# Designing a Minibinder Against a Pyridoxamine 5'-Phosphate Oxidase Domain Protein

The target is the pyridoxamine 5'-phosphate oxidase N-terminal domain-containing protein from Actinomycetes.

Target sequence: MTLSTREREQFLAEPHIGALSVVERPDRAPLTVPIWYQYTPGGELWVRTGPDSRKARAIRSAGRFSLMVQRTEPTVRYVSVEGPVTRTAPDSHELSWEMAARYLPEDQVAAFVEYDRTRLGEHFVLYMRPEHWVAADLGSF

Starting binder, 74 residues: NEELMKELQKELPEEFMKLLDEEVEKEMKEIGENGNVEDVEAEEILTLGMKEVQKEFEKIKKKKEKEFEEKVGN

Predicted complex (target, then binder):
Amino acid sequence: MTLSTREREQFLAEPHIGALSVVERPDRAPLTVPIWYQYTPGGELWVRTGPDSRKARAIRSAGRFSLMVQRTEPTVRYVSVEGPVTRTAPDSHELSWEMAARYLPEDQVAAFVEYDRTRLGEHFVLYMRPEHWVAADLGSF
Amino acid sequence: NEELMKELQKELPEEFMKLLDEEVEKEMKEIGENGNVEDVEAEEILTLGMKEVQKEFEKIKKKKEKEFEEKVGN
């Protein structure tokens, strides 16, 4: 069963764990890693990562990446989107907070943002324009 | 007792950060024993491990809430 444009954008806007894929070398399968991401329907998808992380180096070289999300209840559904990186931005408290608040209960956000700032190193933000979509709802199994 | 509740509210964020740190340290140690620690990032560990961290955090919250109730005699 295919998803409408609204359905796939709404699903991507929910805080699922993303599987980010990026070509690291042309003669190898893509690097694929878990990641938190933010997306608002009609807008760009963005991620926070370390500027010297393996994924950041690969994305910088490839100029694009893919992100897939899925669920198994109430029905099995996935959405995958890929496109070019359109810009980068410096990290900020506001962006760090926005990302944490998306995935964590309200009473854990401040502690996570502080942990991230003090223990997880420097970050920057990568924006990707969703260009090509694959999406399906497979029903209940 | 409002003073005991304020102390609990200060302690819980610190306990949460401690659990995050313990999860990262545990998984990095296991990866190092099995090879390729350089290919795994702390953020990736936490992205997948957050549910388990939250389960442990709920246990700590319940324990501290019970200790609070015992101190105020309810």

Every structure, contact and binding outcome below was computed by a structure prediction model; none was measured.

## Where the loop meets helix 2

The first design carries E44S, near the start of the binder's helix 2. It is a poorer predicted binder than the start. Glu44 lies against the target's Val33 and Pro34 and forms a salt bridge with the target's Lys55. Ser44 keeps only the Pro34 contact. The likely reason is charge: serine has none to offer Lys55. The start remains the running best.

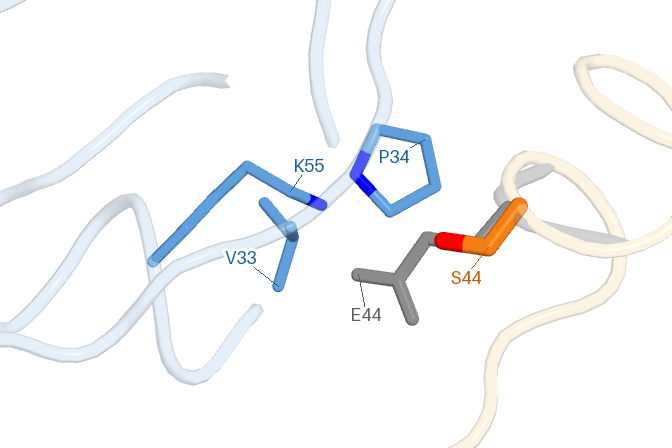
E44S with the target's Val33, Pro34 and Lys55; the old side chain is gray, the new one orange and the target's residues blue. The close-ups each come from a single predicted structure, whose polar contacts are dashed; the discussion ignores those that don't recur across predictions.

E41P comes next, in the loop just before helix 2. Predicted binding is about unchanged, so the start stays in place. Glu41 touches the target's Ser53, hydrogen-bonds to the backbone of Arg54 and pairs with Lys55. Pro41 gives up nearly all of this, keeping a faint contact with Lys55. These polar contacts, at the edge of the interface, may count for little in the model.

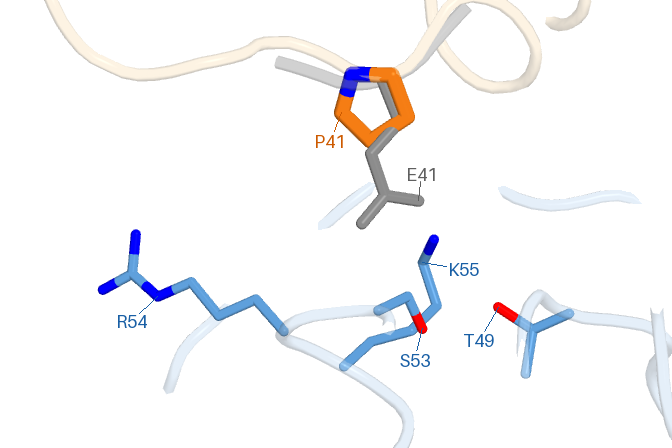
E41P with the target's Thr49, Ser53, Arg54 and Lys55.

E43Q, two residues along, also leaves predicted binding about level, and the start is kept. Glu43 touches the target's Leu120 and His123, with a hydrogen bond to His123, but sits near the like-charged Asp116. Gln43 turns instead to the backbone of the target's Arg48. Losing the His123 contact may be offset by removing a negative charge from beside Asp116.

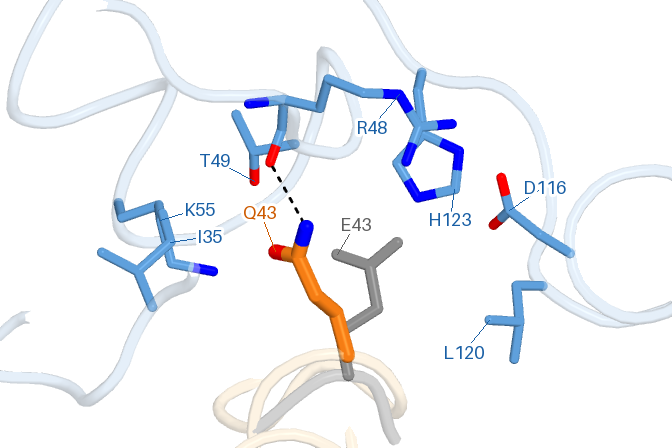
E43Q with the target's Ile35, Arg48, Thr49, Lys55, Asp116, Leu120 and His123.

## The middle of helix 2

The next design combines F16W + E43Q + T47D. It is far less likely to bind than the start, by the model. Trp16, on helix 1, actually gains contacts, reaching the target's Leu104 and Ala111 as well as Gln108 and Phe112. At position 47, threonine rests on the target's Ile17, Pro34, Ile35 and Trp36, while Asp47 keeps only a faint touch on Ile17 and Pro34. E43Q alone was harmless, so suspicion falls on the other two. A charged aspartate suits this mostly apolar patch poorly, but the design can't separate T47D from F16W.

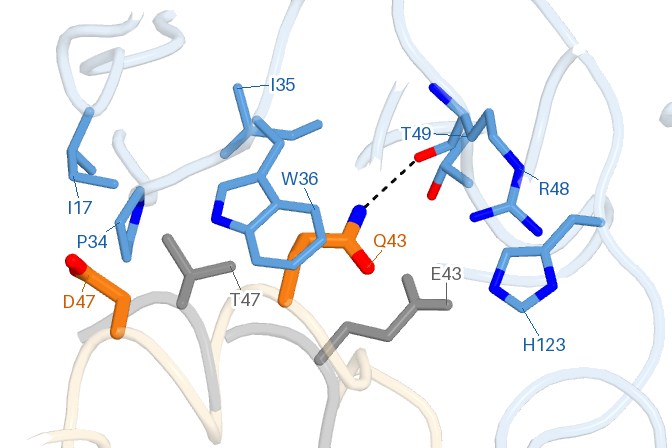
E43Q + T47D with the target's Ile17, Pro34, Ile35, Trp36, Arg48, Thr49 and His123.

T47G tests position 47 alone. It is predicted to weaken binding greatly, and the start still stands. Glycine has no side chain to fill the space, and only slight contact with the target's Ile17 and Trp36 survives. The neighboring Glu43 also swings away from Leu120 and His123 toward the target's Thr49 and Lys55. The lost side chain is the simplest explanation.

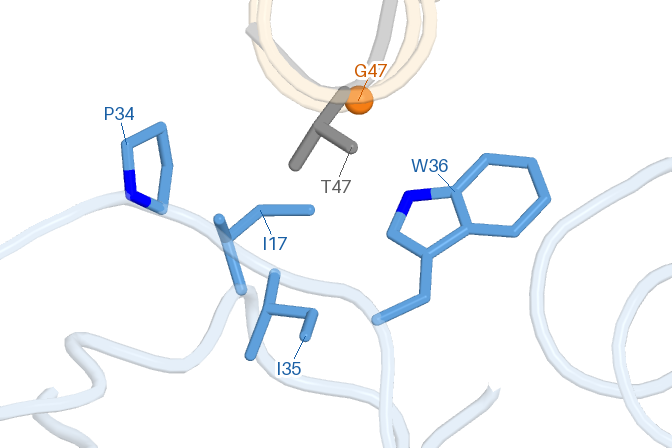
T47G with the target's Ile17, Pro34, Ile35 and Trp36.

With L48Q, one residue on, predicted binding stays about where it was, and the start is retained. Leu48 touches only the target's Pro34, and Gln48 does the same. Thr47 loses its contact with Trp36, without visible cost. With a single contact at stake, the swap from apolar to polar probably matters little here.

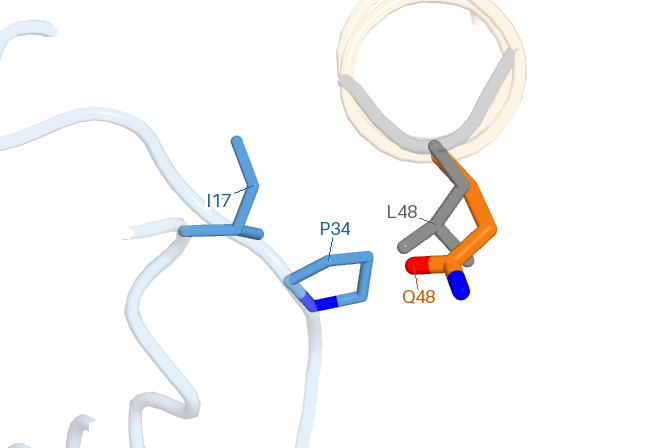
L48Q with the target's Ile17 and Pro34.

## Helix 1 and its neighbors

V24W sits toward the end of helix 1. The model expects a large loss of binding, so the start is kept. Val24 only grazes the target's Tyr115. Trp24 finds a new contact with the target's Arg119, but Glu43 loses its contacts with Leu120 and His123. Tryptophan may simply be too large for this spot, costing more than it brings.

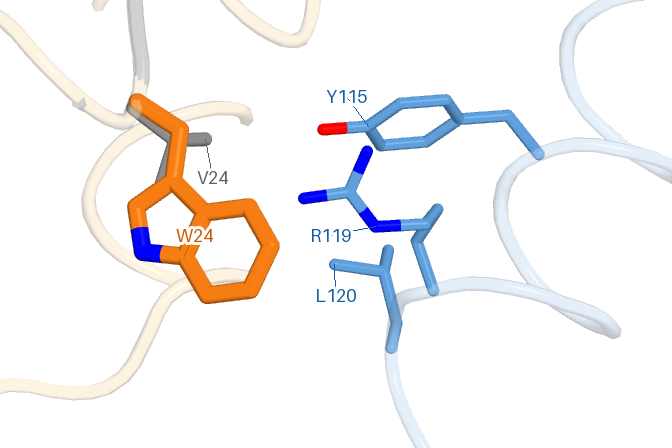
V24W with the target's Tyr115, Arg119 and Leu120.

The following design joins M17E + D39K + K71A. It is a poorer predicted binder than the start. On helix 1, Met17 lies against the target's Ala111, Glu114 and Tyr115; Glu17 keeps only Tyr115. In the loop, Asp39 has a salt bridge with the target's Arg54, which Lys39 loses. Residue 71 has no steady target contact either way. Both M17E and D39K place a charge near a like charge on the target, which may hurt, but their shares can't be told apart.

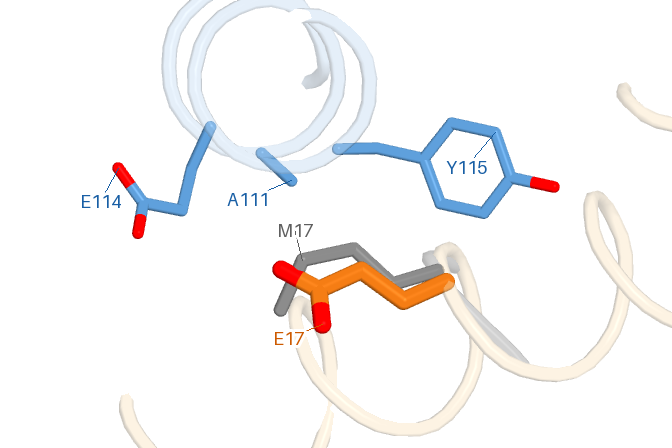
M17E with the target's Ala111, Glu114 and Tyr115.

F16S + E41H + L48Y changes both helices and the loop. It is predicted to diminish binding severely, and the start carries on. The model finds no dependable placement for this design, so there are no new contacts to compare. In the start, Phe16 rests on the target's Gln108 and Phe112. Other changes at 41 and 48 were tolerated, which makes the loss of Phe16's aromatic bulk a suspect, though not a proven one.

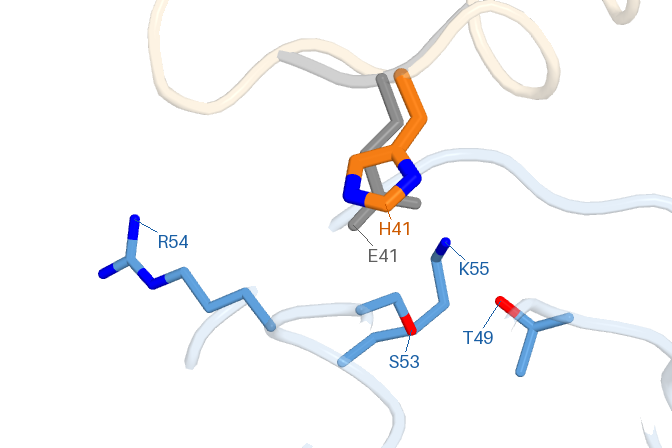
E41H with the target's Thr49, Ser53, Arg54 and Lys55.

D21W + E43R + T47M follows. By the model it is much less likely to bind than the start, and again no placement is reliable. Asp21, on helix 1, hydrogen-bonds to the target's Tyr115 and forms a salt bridge with Arg119. Tryptophan can't supply that negative charge, a plausible part of the problem. With three substitutions at contacting positions, no single one can be blamed.

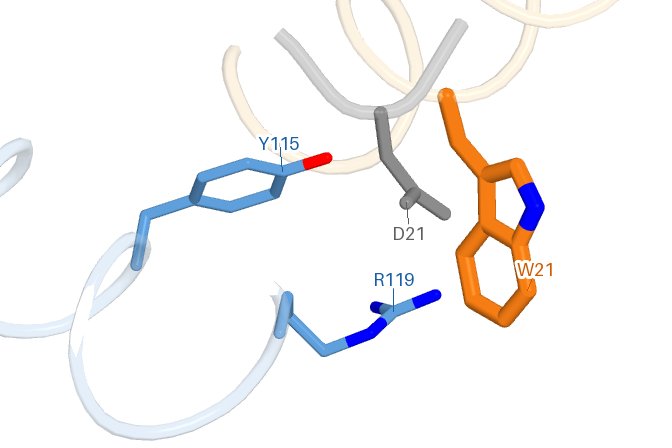
D21W, laid onto the earlier design's pose, with the target's Tyr115 and Arg119.

## The apolar face of helix 1

P13F is a single substitution near the middle of helix 1. It is predicted to improve binding, and it becomes the running best. Pro13 only brushes the target's Ala111. Phe13 reaches Ala110, Ala111 and Glu114, while Thr47 gives up its contact with Trp36. The gain probably comes from a larger apolar surface set against the two alanines.

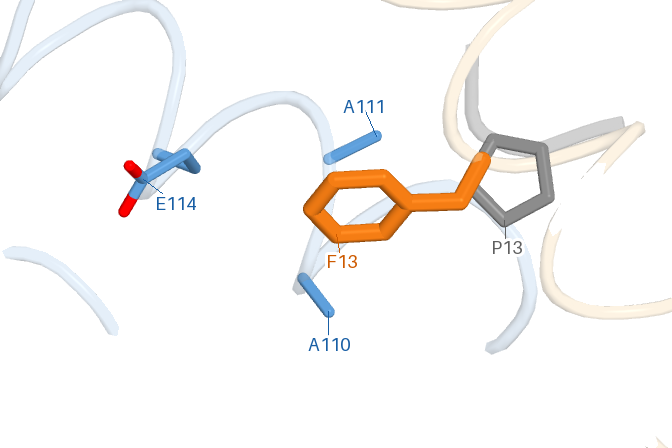
P13F with the target's Ala110, Ala111 and Glu114.

M17I is now tried on top of P13F. Predicted binding is about equal to the running best, which stays as it was. Ile17 touches the same target residues as Met17: Ala111, Glu114 and Tyr115. Thr47 also regains Trp36. Both side chains are apolar and of similar size, which fits the even result.

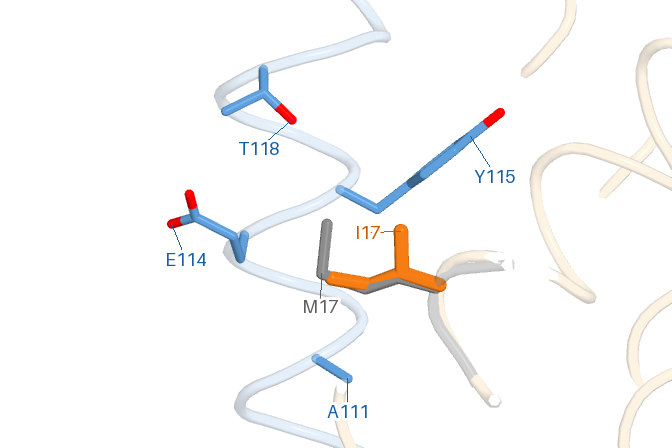
M17I with the target's Ala111, Glu114, Tyr115 and Thr118.

L20F, one helical turn along, is predicted to impair binding severely, so P13F remains the running best. The contacts don't explain this: Phe20 keeps Leu20's hold on the target's Phe112 and Tyr115 and adds Ala111. Perhaps the larger ring fits badly here, but that is only a guess.

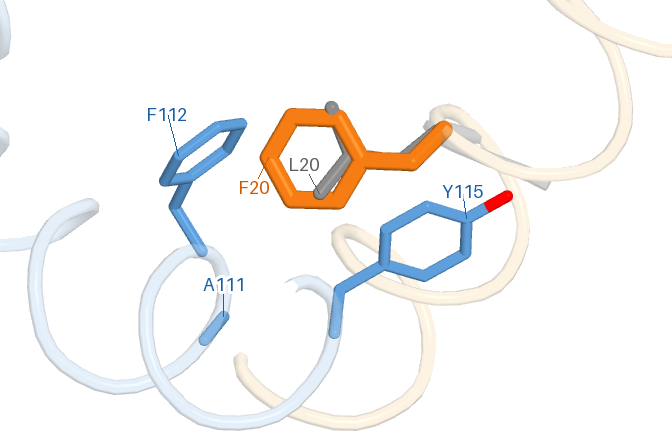
L20F with the target's Ala111, Phe112 and Tyr115.

## Both helices together

E22Q + V37A + F57Y leaves predicted binding about the same, and P13F is still the running best. Residues 22 and 37 have no steady target contact before or after. On helix 2, Phe57 rests on the target's Gln108; Tyr57 does too, and adds a hydrogen bond to Asp107. That bond brings no visible gain, perhaps because it lies at a polar edge.

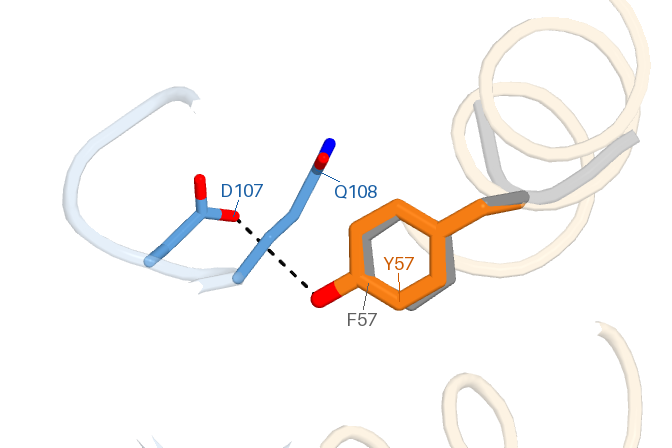
F57Y with the target's Asp107 and Gln108.

L20D returns to position 20 with a charged side chain. It is a far poorer predicted binder than the running best, which is unchanged. The model no longer places the binder with confidence. Leucine's apolar contacts with Phe112 and Tyr115 are something a short, negatively charged side chain is unlikely to replace.

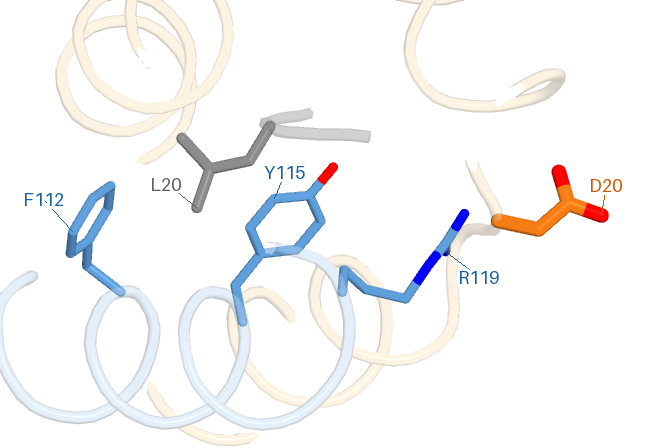
L20D, laid onto the earlier design's pose, with the target's Phe112, Tyr115 and Arg119.

E7Q + M17I + T47I is built on P13F. It is predicted to strengthen binding, and all three substitutions are carried forward in a new running best. Residue 7 has no steady target contact, and M17I alone made little difference. Ile47 holds Ile17, Pro34 and Ile35, as threonine did, and also reaches Trp36. More apolar surface at 47 is the likeliest source of the gain, though T47I was never tested alone. Glu41 loses its hydrogen bond to the backbone of Arg54, at no evident cost.

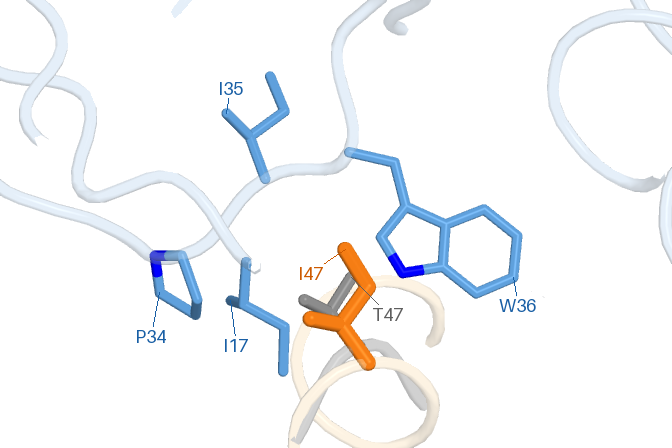
T47I with the target's Ile17, Pro34, Ile35 and Trp36.

K55R changes the binder's own Lys55, on helix 2. Predicted binding is about unchanged, and the running best stays. Neither side chain has a steady target contact, and both are positively charged, so little difference would be expected.

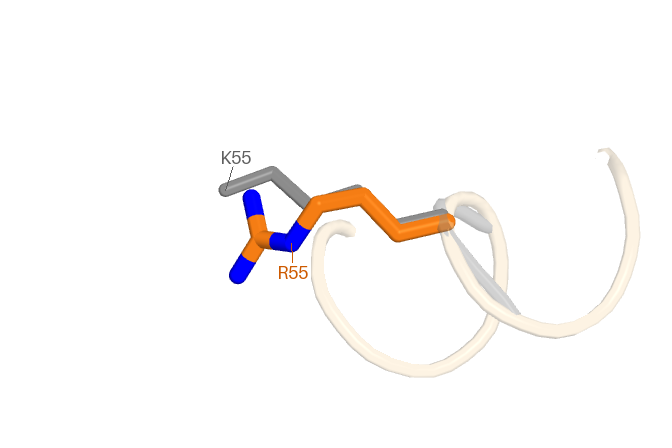
K55R, with no target residue close enough to be drawn.

I31L + V37A + F57Y is another near tie by the model, and the running best holds. Residues 31 and 37 don't steadily touch the target. Tyr57 rests on Gln108 as phenylalanine did, this time without the bond to Asp107. The similar size of the two aromatic rings may be why the change is tolerated.

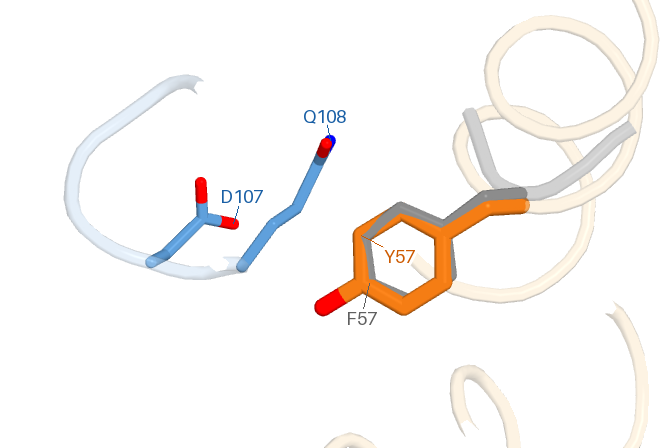
F57Y with the target's Asp107 and Gln108.

F16R + L20D + F57N is predicted to weaken binding drastically, and the running best is kept. No placement is dependable. L20D alone had a similarly large effect on the earlier running best, so it may account for much of this one. What F16R and F57N add can't be read from the result.

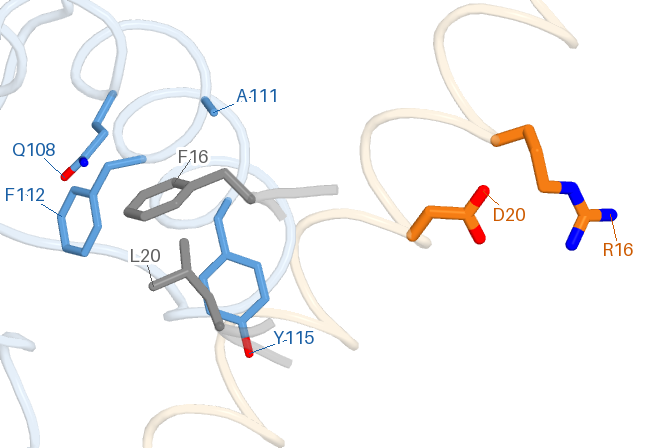
F16R + L20D, laid onto the earlier design's pose, with the target's Gln108, Ala111, Phe112 and Tyr115.

## The final design and what the target wants

The best predicted binder of the series carries E7Q + P13F + M17I + T47I relative to the start.

Final binder: NEELMKQLQKELFEEFIKLLDEEVEKEMKEIGENGNVEDVEAEEILILGMKEVQKEFEKIKKKKEKEFEEKVGN

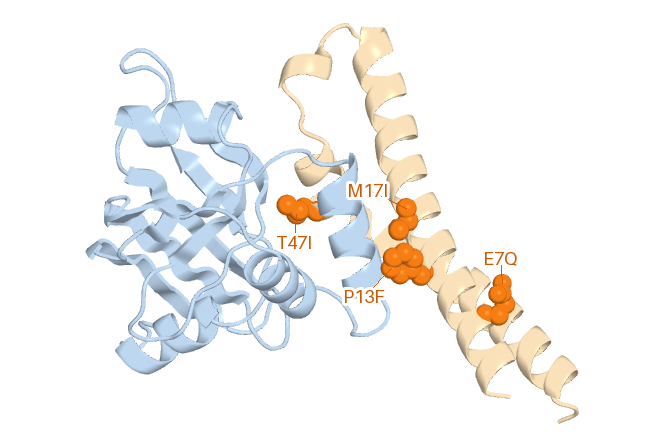
The whole final complex, with the target pale blue, the binder pale orange and the side chains that differ from the start shown as orange spheres.

The predictions favor an apolar face on helix 1. Position 13 gains from phenylalanine against the target's Ala110 and Ala111. Position 17 accepts methionine or isoleucine. Position 20 should stay leucine, since both a larger ring and an acid fail there on their own. Phenylalanine at 16 is the safe choice, although its replacements were tested only in company.

On helix 2, position 47 needs a side chain that fills the patch of Ile17, Pro34, Ile35 and Trp36. Isoleucine looks best, with the caveat that it arrived alongside other changes; glycine is clearly poor.

Charge belongs at the rim. Glu44 is worth keeping opposite the target's Lys55. Asp21 opposite Arg119 and Asp39 opposite Arg54 look sensible too, though neither was tested alone. Positions 41, 43 and 48 each tolerate at least one substitution, and 57 accepts tyrosine, so they offer room for other needs.

What to avoid, by these predictions, is an acid at position 20, tryptophan at 24 and an empty space at 47. More contacts alone are no guarantee: Phe20 and Trp24 both gained some, and both designs were predicted to bind far worse.